# Side-chain changes in a minibinder against a Flavobacterium RelE/ParE toxin

The starting design is a helical minibinder of 85 residues, set against a type II toxin-antitoxin system RelE/ParE family toxin from Flavobacterium. All structures and binding outcomes described here are computed predictions, not measurements.

Target sequence: MIRKVIISSKAQNSLVEIAGYIENKFSVNARIIFMKKFRDSVLIASENPKIFPLSLNDKKLHKCVVTKQTSFLYKFNPTKLEIISIFDTRQNPNKIKKDIK

Starting design: MSSSLSRRIRRLQREGKRYKKEKPLKNPEEAARAFAEAAKEELRSSDLSSIEKSLIKDTAWLILLKIIGDPGVAEEYGKSFEEEE

A model of the two together, with the target as the first chain:
Amino acid sequence: MIRKVIISSKAQNSLVEIAGYIENKFSVNARIIFMKKFRDSVLIASENPKIFPLSLNDKKLHKCVVTKQTSFLYKFNPTKLEIISIFDTRQNPNKIKKDIK
Amino acid sequence: MSSSLSRRIRRLQREGKRYKKEKPLKNPEEAARAFAEAAKEELRSSDLSSIEKSLIKDTAWLILLKIIGDPGVAEEYGKSFEEEE
């Protein structure tokens, strides 16, 4: 059974910012590849949410590494998976600490 | 070029938000179907390059996921966009 996926407004805004950064810095093709990796990672997490480890910074959240630079934090229960934040270490390292708290 | 494409993407995001907000459709599947038809109409434009179509499809997936909540179902609607090509 696949859990209902919920993306917070904050996580959605971050995804748009990261995708825009990738497009502007590299290319439209790089954005397309990134978005496919993100979609695939969300599907995997929704089907088997325990496959990704707990975050070192917040033991209540799991962390899925999408690329070397981009990860998302999520929590889940039997019926839903909630994506809490999405971050990219190139964009703002200090934002990662703030979002966790 | 990327500026013009960004405006088209924001338009789709506004349309997806409107379908979700304006609840004349009582269930997520009806809202998703209506949005998917709007997205297919955008993809039929002769002015779009293949790269622009790919970006619109990716943006539509995010919006569909927000409406329906099931990433597998959202991906299935996305496959229907590819079949229109």

The binder's third helix supplies most of the interface. Its Ile51, Ser54 and Leu55 cover a helical patch of the target formed by Val28, Arg31 and Ile32. Further along, binder Asp58, Trp61, Leu62 and Lys66 meet target Met35, Phe38, Arg39, Leu15 and Gln12. Binder Leu65 and the loop residue Gly69 reach the target strand at Val5. From the fourth helix, Pro71 rests among target Ile2, Val5, Val42 and Leu43, and Glu75 forms a salt bridge with target Arg39.

Every mutation is made in the binder, and each trial is compared with the parent sequence, meaning the best design up to that point.

## Trial 1: G69W

G69W replaces the loop glycine whose backbone is hydrogen-bonded to that of target Val5. The variant is predicted to bind more weakly and is set aside. It cannot be placed reliably on the target. Glycine permits backbone angles and close approaches that tryptophan does not, and pairing with the strand may depend on them.

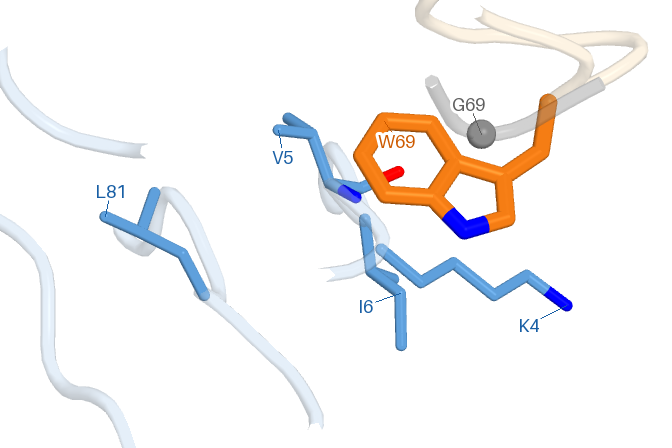
G69W overlaid on the parent's pose near target Lys4, Val5 and Ile6, with the old residue in gray, the new one in orange and target residues in blue. Dashes in these pictures mark polar contacts in a single prediction; only those that persist from model to model count as bonds in the text.

## Trial 2: Q13E and L55P

Q13E alters a first-helix residue with no regular target contact, while L55P removes a leucine lying against target Val28, Arg31 and Ile32. The calculation disfavors the pair, which is dropped. No dependable binding geometry emerges. Proline probably distorts the main interface helix, although its effect cannot be separated from that of Glu13.

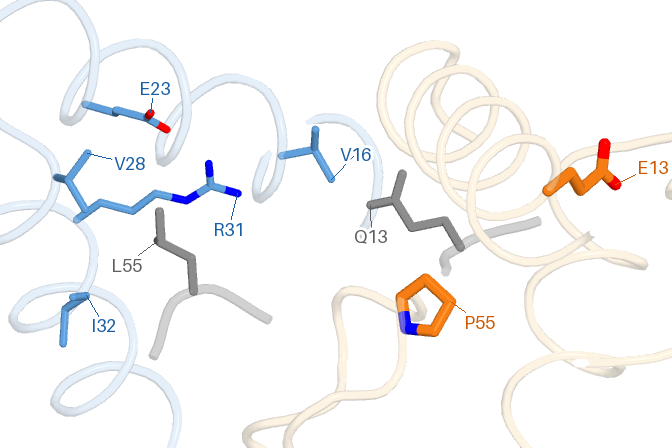
L55P, from the variant that also carries Q13E, overlaid on the parent's pose near target Val28, Arg31 and Ile32.

## Trial 3: L5A and L62W

L5A shortens a first-helix leucine away from the interface, and L62W enlarges the one touching target Leu15. This design is less likely to bind, by the model, and is not kept. Its position on the target is uncertain. An indole ring may be too large for the space beside target Leu15, but the alanine could also contribute.

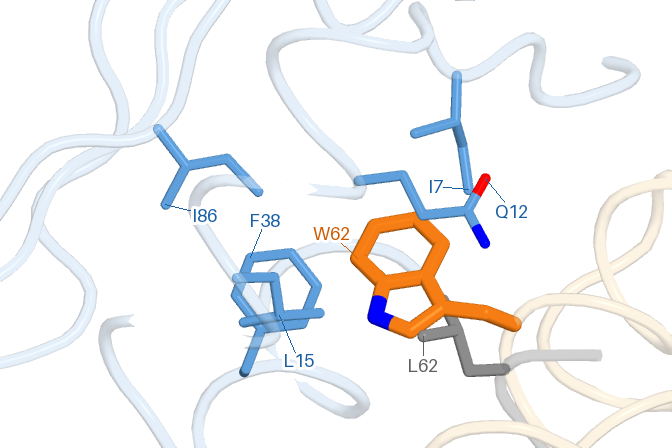
L62W among target Ile7, Gln12, Leu15 and Phe38.

## Trial 4: L65F

L65F puts an aromatic ring in place of the leucine resting on target Val5. A weaker binder is expected, so the leucine stays. The model finds no convincing arrangement of the complex. Since both residues are hydrophobic, the difficulty is plausibly one of size or shape.

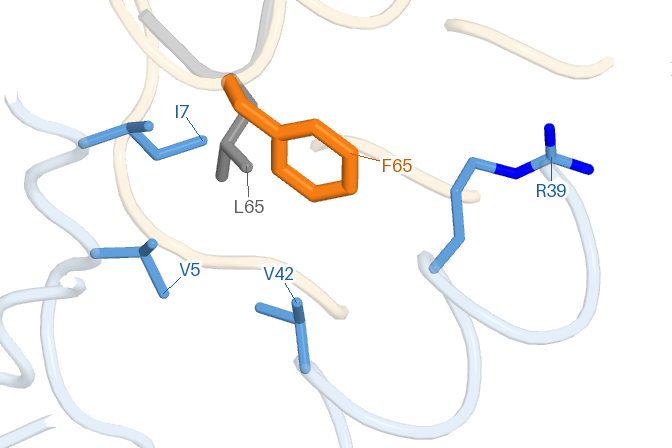
L65F beside target Val5, Ile7, Arg39 and Val42.

## Trial 5: L65D

L65D gives the same neighbor of target Val5 a short, acidic side chain. Predicted binding weakens, and the mutation is discarded. The placement again remains unresolved. Burying a carboxylate against nonpolar residues is costly, and the two substitutions together suggest that this site needs both the shape and the hydrophobicity of leucine.

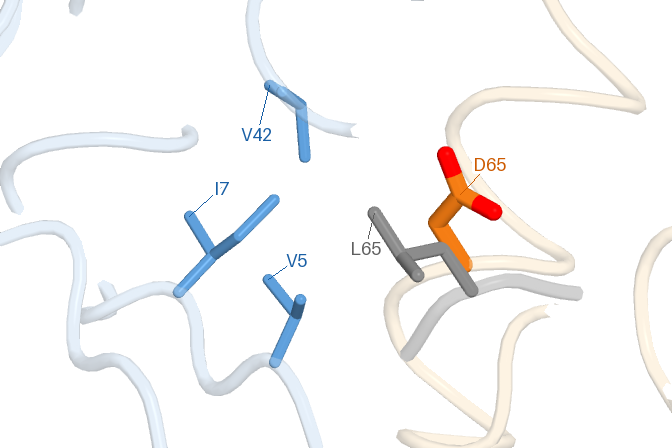
L65D overlaid on the parent's pose near target Val5, Ile7 and Val42.

## Trial 6: W61Q and K66S

W61Q removes the ring lying against target Phe38 and Arg39, and K66S removes the lysine that touches and hydrogen-bonds to target Gln12. The design is about as likely to bind as the parent sequence, by the model, and is not adopted. It has no trustworthy pose, so the result is weak evidence that either side chain is dispensable.

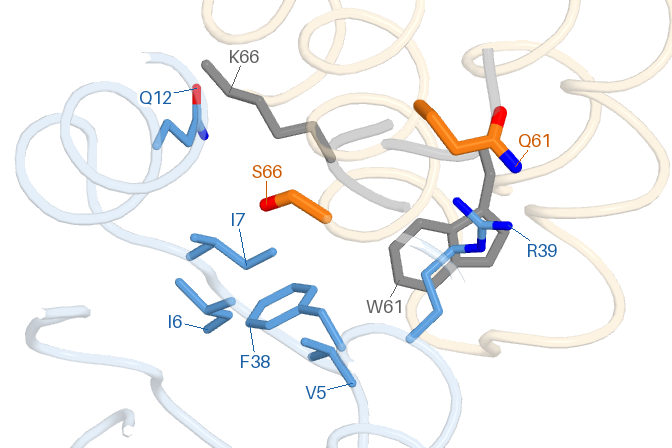
W61Q and K66S with target Gln12, Phe38 and Arg39.

## Trial 7: S50K and I51S

At the start of the third helix, S50K lengthens a serine with no consistent contact, and I51S replaces the isoleucine touching target Val28. The pair is predicted to bind far more tightly and becomes the parent sequence.

Lys50 lies across target Val28 and Ile32 and hydrogen-bonds to Asn29. Ser51 still touches target Val28 and adds a hydrogen bond to Glu23, while binder Leu65 now reaches target Ile7. The patch has a hydrophobic center and a polar rim, which probably suits lysine's carbon chain and charged tip, with a small hydroxyl alongside. Neither mutation is tested alone, so they share the credit.

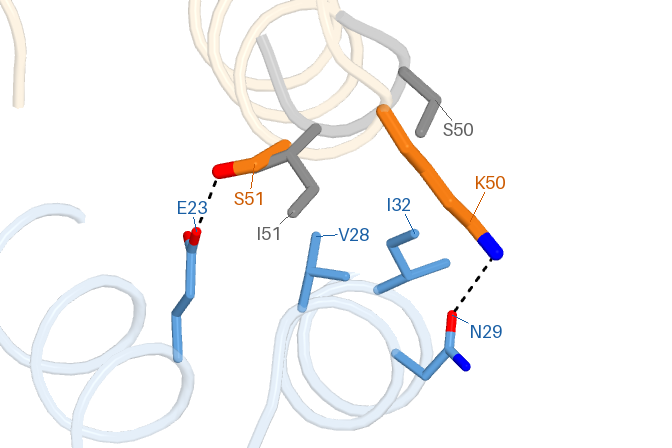
S50K and I51S with target Glu23, Val28, Asn29 and Ile32, the old binder being overlaid on the new pose.

## Trial 8: L55K and G72R

L55K changes a leucine that now only grazes target Arg31, and G72R adds a side chain where a fourth-helix glycine just brushes target Leu43. The calculation favors this variant, and both mutations are carried forward.

Arg72 lies against target Ile2 and Leu43, whereas Lys55 makes only slight contact with target Glu23 and Arg31. Binder Ser54 gains a hydrogen bond to target Arg31 and Trp61 reaches target Ile7, with some reshuffling around binder Asp70 and Pro71. The arginine's long stem may cover exposed hydrophobic surface, and the lysine brings positive charge near an acid. Their separate contributions are unknown.

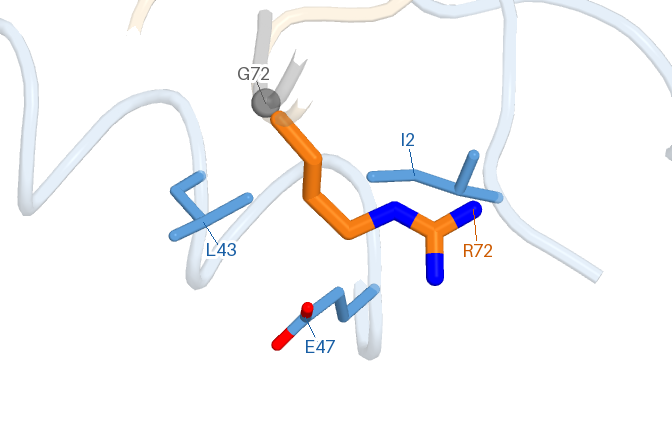
G72R beside target Ile2, Leu43 and Glu47.

## Trial 9: S46K

S46K alters a loop serine that has no lasting contact with the target. Predicted binding is essentially unchanged, and the parent sequence stands. The lysine finds no partner either, which probably explains why the added charge matters so little.

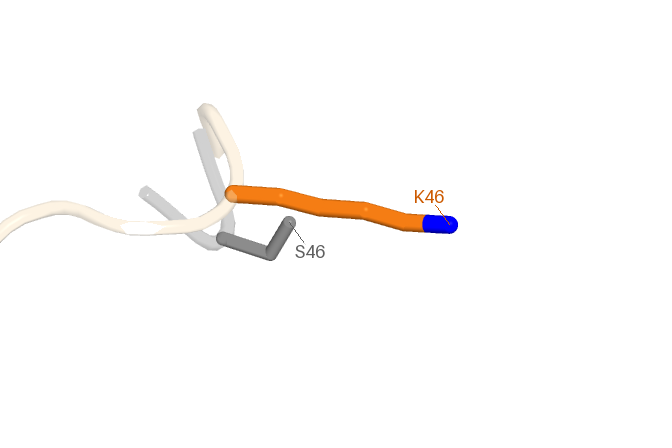
S46K, with no target residue close enough to be drawn.

## Trial 10: S54G and R72H

S54G removes a serine that hydrogen-bonds to target Arg31 and touches Ile32. R72H replaces the arginine lying on target Ile2 and Leu43. The calculation shows no clear preference, and neither is retained. Gly54 loses the serine's contacts, while His72 keeps target Leu43, gives up Ile2 and hydrogen-bonds to Glu47. Either both changes are tolerated or a gain offsets a loss.

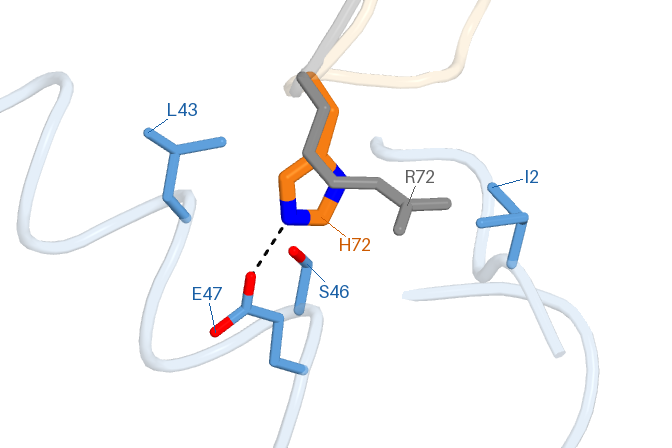
R72H with target Ile2, Leu43, Ser46 and Glu47.

## Trial 11: E82Y

E82Y replaces a glutamate late in the fourth helix that makes no steady target contact. The variant is expected to be a stronger binder and takes over as the parent sequence.

Tyr82 both rests against target Arg39 and hydrogen-bonds to it, while binder Ser54 loses touch with target Ile32. Here a single mutation accounts for the gain. The likely reason is that tyrosine offers arginine a flat surface and a polar hydroxyl at once.

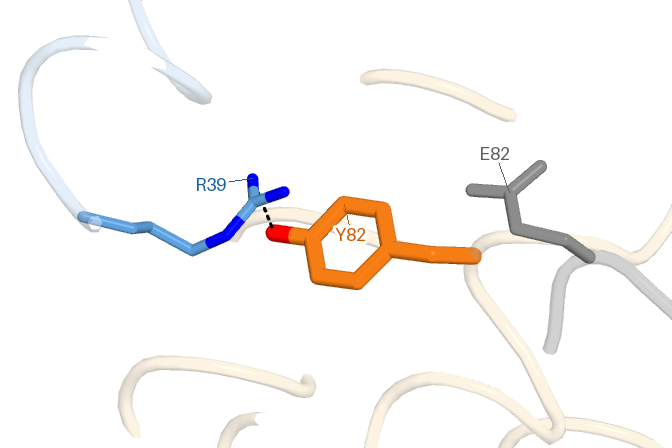
E82Y next to target Arg39.

## Trial 12: S46K and P71A

S46K returns to the loop serine outside the interface, now with P71A, which removes the proline touching target Ile2, Val5 and Leu43. The pair is expected to bind about as well as the parent sequence and is not kept.

Ala71 contacts only target Leu43, binder Arg72 leaves target Ile2, and binder Glu75 comes near the similarly charged target Asp40. Since S46K alone has little effect, the proline's additional contacts appear to be worth little.

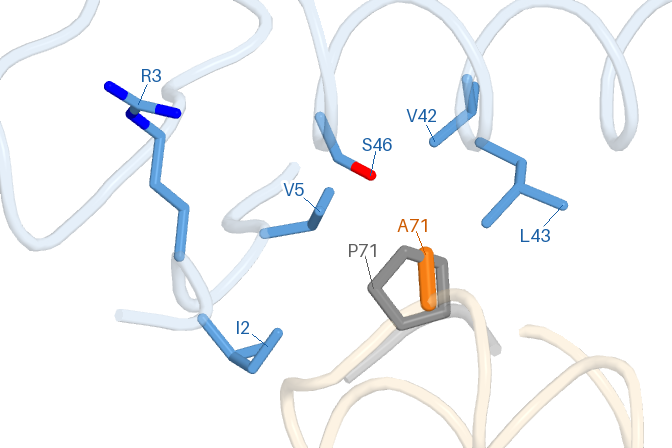
P71A among target Ile2, Val5, Val42 and Leu43.

## Trial 13: P71A and V73I

P71A again replaces the proline on target Ile2, Val5 and Leu43, this time with V73I at a fourth-helix position lacking target contacts. Tighter binding is predicted, and both mutations enter the parent sequence.

Ala71 touches only target Leu43, and Ile73 makes no steady contact. Binder Trp61 exchanges target Ile7 for Met35, Leu62 regains target Leu15, and Glu75 again approaches target Asp40. Comparison with the previous trial points toward Ile73, perhaps acting through the binder's internal packing, but it is not tested without Ala71 and the contacts give no direct explanation.

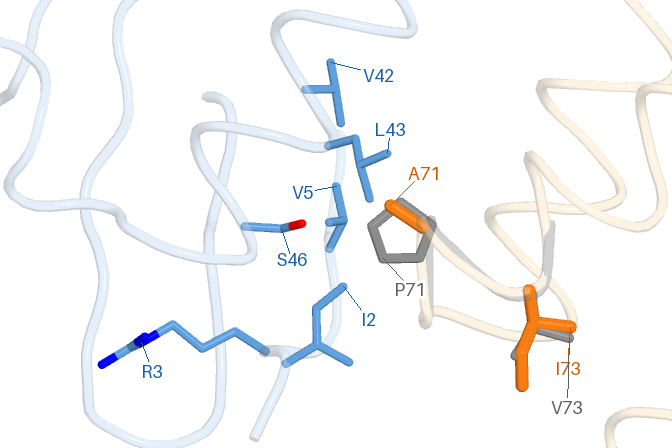
P71A, from the variant that also carries V73I, near target Ile2, Val5, Val42 and Leu43.

## Trial 14: L5A and G78S

L5A and G78S alter residues in the first and fourth helices, neither of which engages the target. The model makes this variant less likely to bind, and it is dropped.

The new residues also stay clear of the target. Binder Lys55 loses a salt bridge it has in the parent sequence with target Glu23, Trp61 shifts from target Met35 to Ile7, and Leu62 leaves target Leu15. An indirect effect on the fold is possible, but these shifts do not establish a cause.

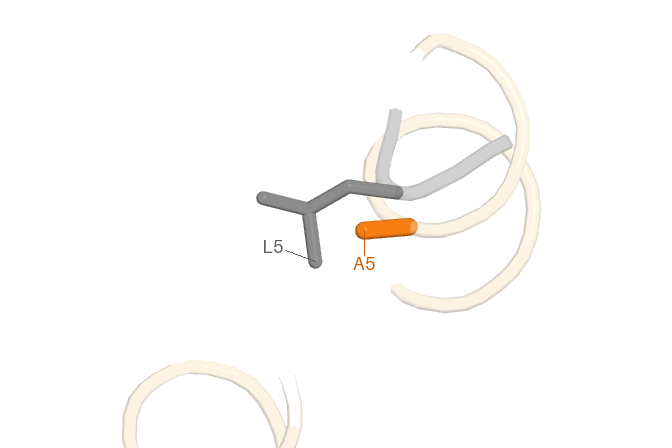
L5A, with no target residue near enough to appear.

## Trial 15: L65F and A71L

L65F enlarges the leucine on target Val5 and Ile7, and A71L enlarges the alanine on target Leu43. The variant is predicted to bind far more weakly and is rejected.

Phe65 adds a contact with target Ile6, and Leu71 adds one with target Val42, while binder Trp61 and Leu62 lose target Met35 and Leu15. The extra bulk may keep the third helix from seating closely. This agrees with the earlier result for L65F alone, leaving the role of Leu71 uncertain.

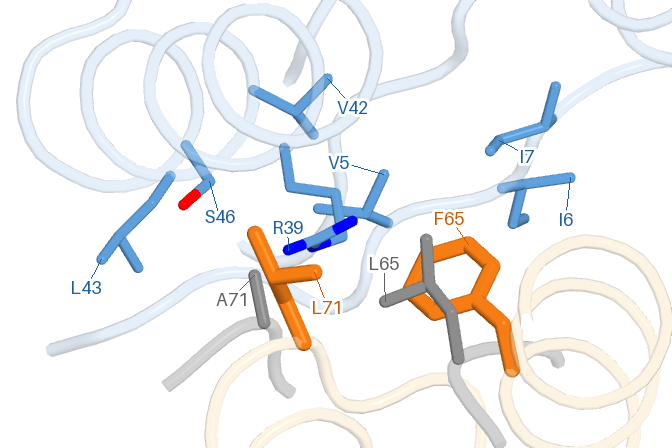
L65F and A71L against target Val5, Ile6, Ile7, Val42 and Leu43.

## Trial 16: S49T

S49T adds a methyl group to a loop serine that does not engage the target. The calculation is indifferent, so the serine remains. Thr49 makes no regular contact either. The binder's links to target Glu23, Met35 and Leu15 that lapse in trial 14 lapse here too, so their loss alone is a poor explanation for weaker predicted binding.

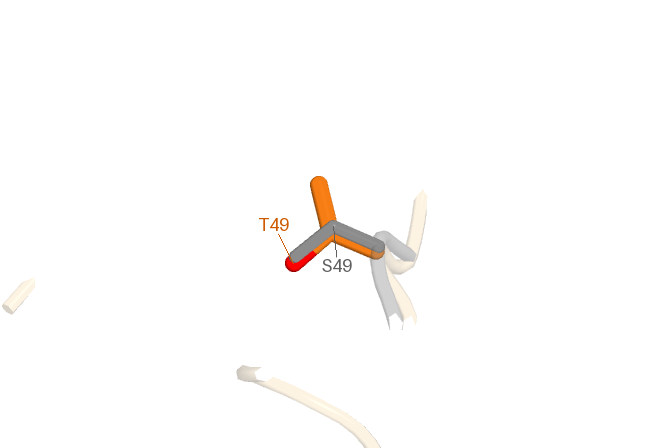
S49T, with no target residue within drawing range.

## Trial 17: S54A

S54A removes the hydroxyl that hydrogen-bonds to target Arg31. Expected binding strength stays about level, and the mutation is not adopted. Ala54 only skims target Val28, Arg31 and Ile32. Together with the glycine in trial 10, this suggests that the hydrogen bond adds little, perhaps because water competes for it.

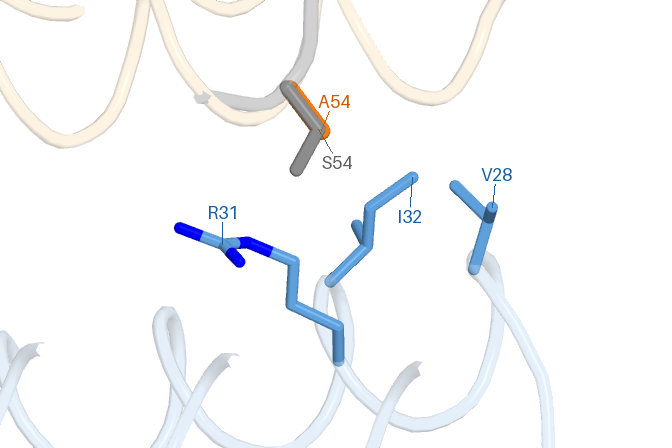
S54A facing target Val28, Arg31 and Ile32.

## Trial 18: E42L and L43V

E42L and L43V change adjacent residues in the binder's second helix, both without target contacts. The calculation disfavors them, leaving the parent sequence in place.

Neither new residue reaches the target. Binder Trp61 moves from target Met35 to Ile7, and Leu62 and Arg72 lose target Leu15 and Ile2. Valine's poorer helix propensity could unsettle the scaffold, though the contacts do not identify the cause.

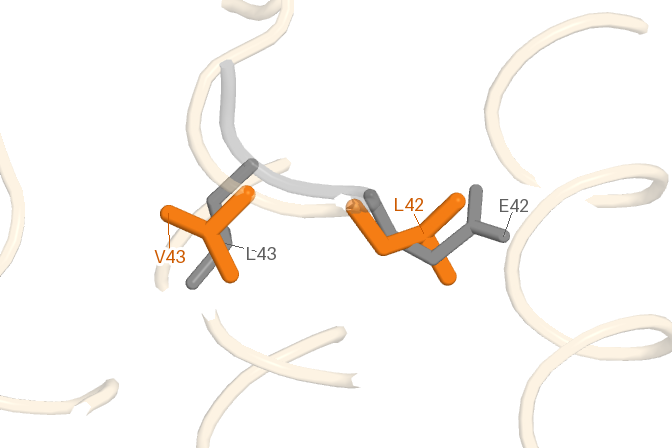
E42L and L43V, with no target residue close enough to be shown.

## The final design and what the target favors

The best design is that of trial 13, carrying S50K, I51S, L55K, P71A, G72R, V73I and E82Y. It is predicted to bind far more tightly than the starting design, and its interface is modelled with confidence.

Final design: MSSSLSRRIRRLQREGKRYKKEKPLKNPEEAARAFAEAAKEELRSSDLSKSEKSKIKDTAWLILLKIIGDARIAEEYGKSFYEEE

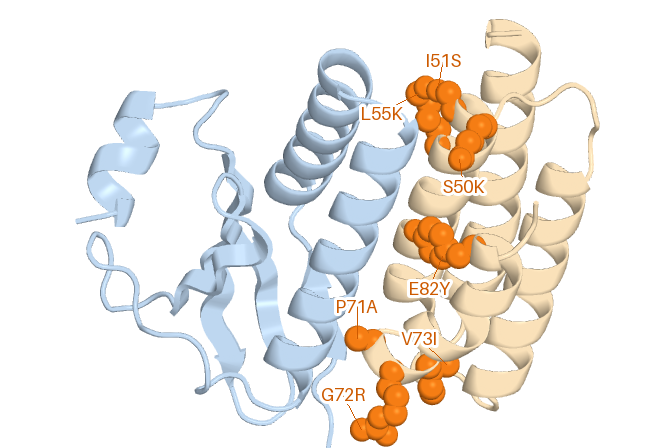
The whole final complex, with the target in pale blue, the binder in pale orange and the side chains that differ from the start as orange spheres.

The predictions favor a hydrophobic center of modest bulk. Binder Trp61 covers target Met35, Phe38 and Arg39, Leu62 meets target Gln12 and Leu15, and Leu65 fits against target Val5 and Ile7. Binder Gly69 pairs with the target's backbone at Val5, and either alanine or proline serves at position 71, beside target Leu43.

Around this center, the calculation favors side chains that combine nonpolar surface with a polar end. Binder Lys50 spans target Val28 and Asn29, with Ser51 and Lys55 addressing target Glu23, and Arg72 links target Ile2 to Glu47. Target Arg39 takes an acid and an aromatic ring, binder Glu75 and Tyr82, while binder Asp58 pairs with target Arg31. Binder positions 46, 49 and 54 tolerate the changes tried.

The predictions argue against tryptophan at binder position 69 and against phenylalanine or aspartate at 65. With less certainty, because each comes with a second mutation, they disfavor proline at 55, tryptophan at 62 and leucine at 71. Changes outside the interface can also shift predicted binding in either direction, so the supporting helices deserve care as well.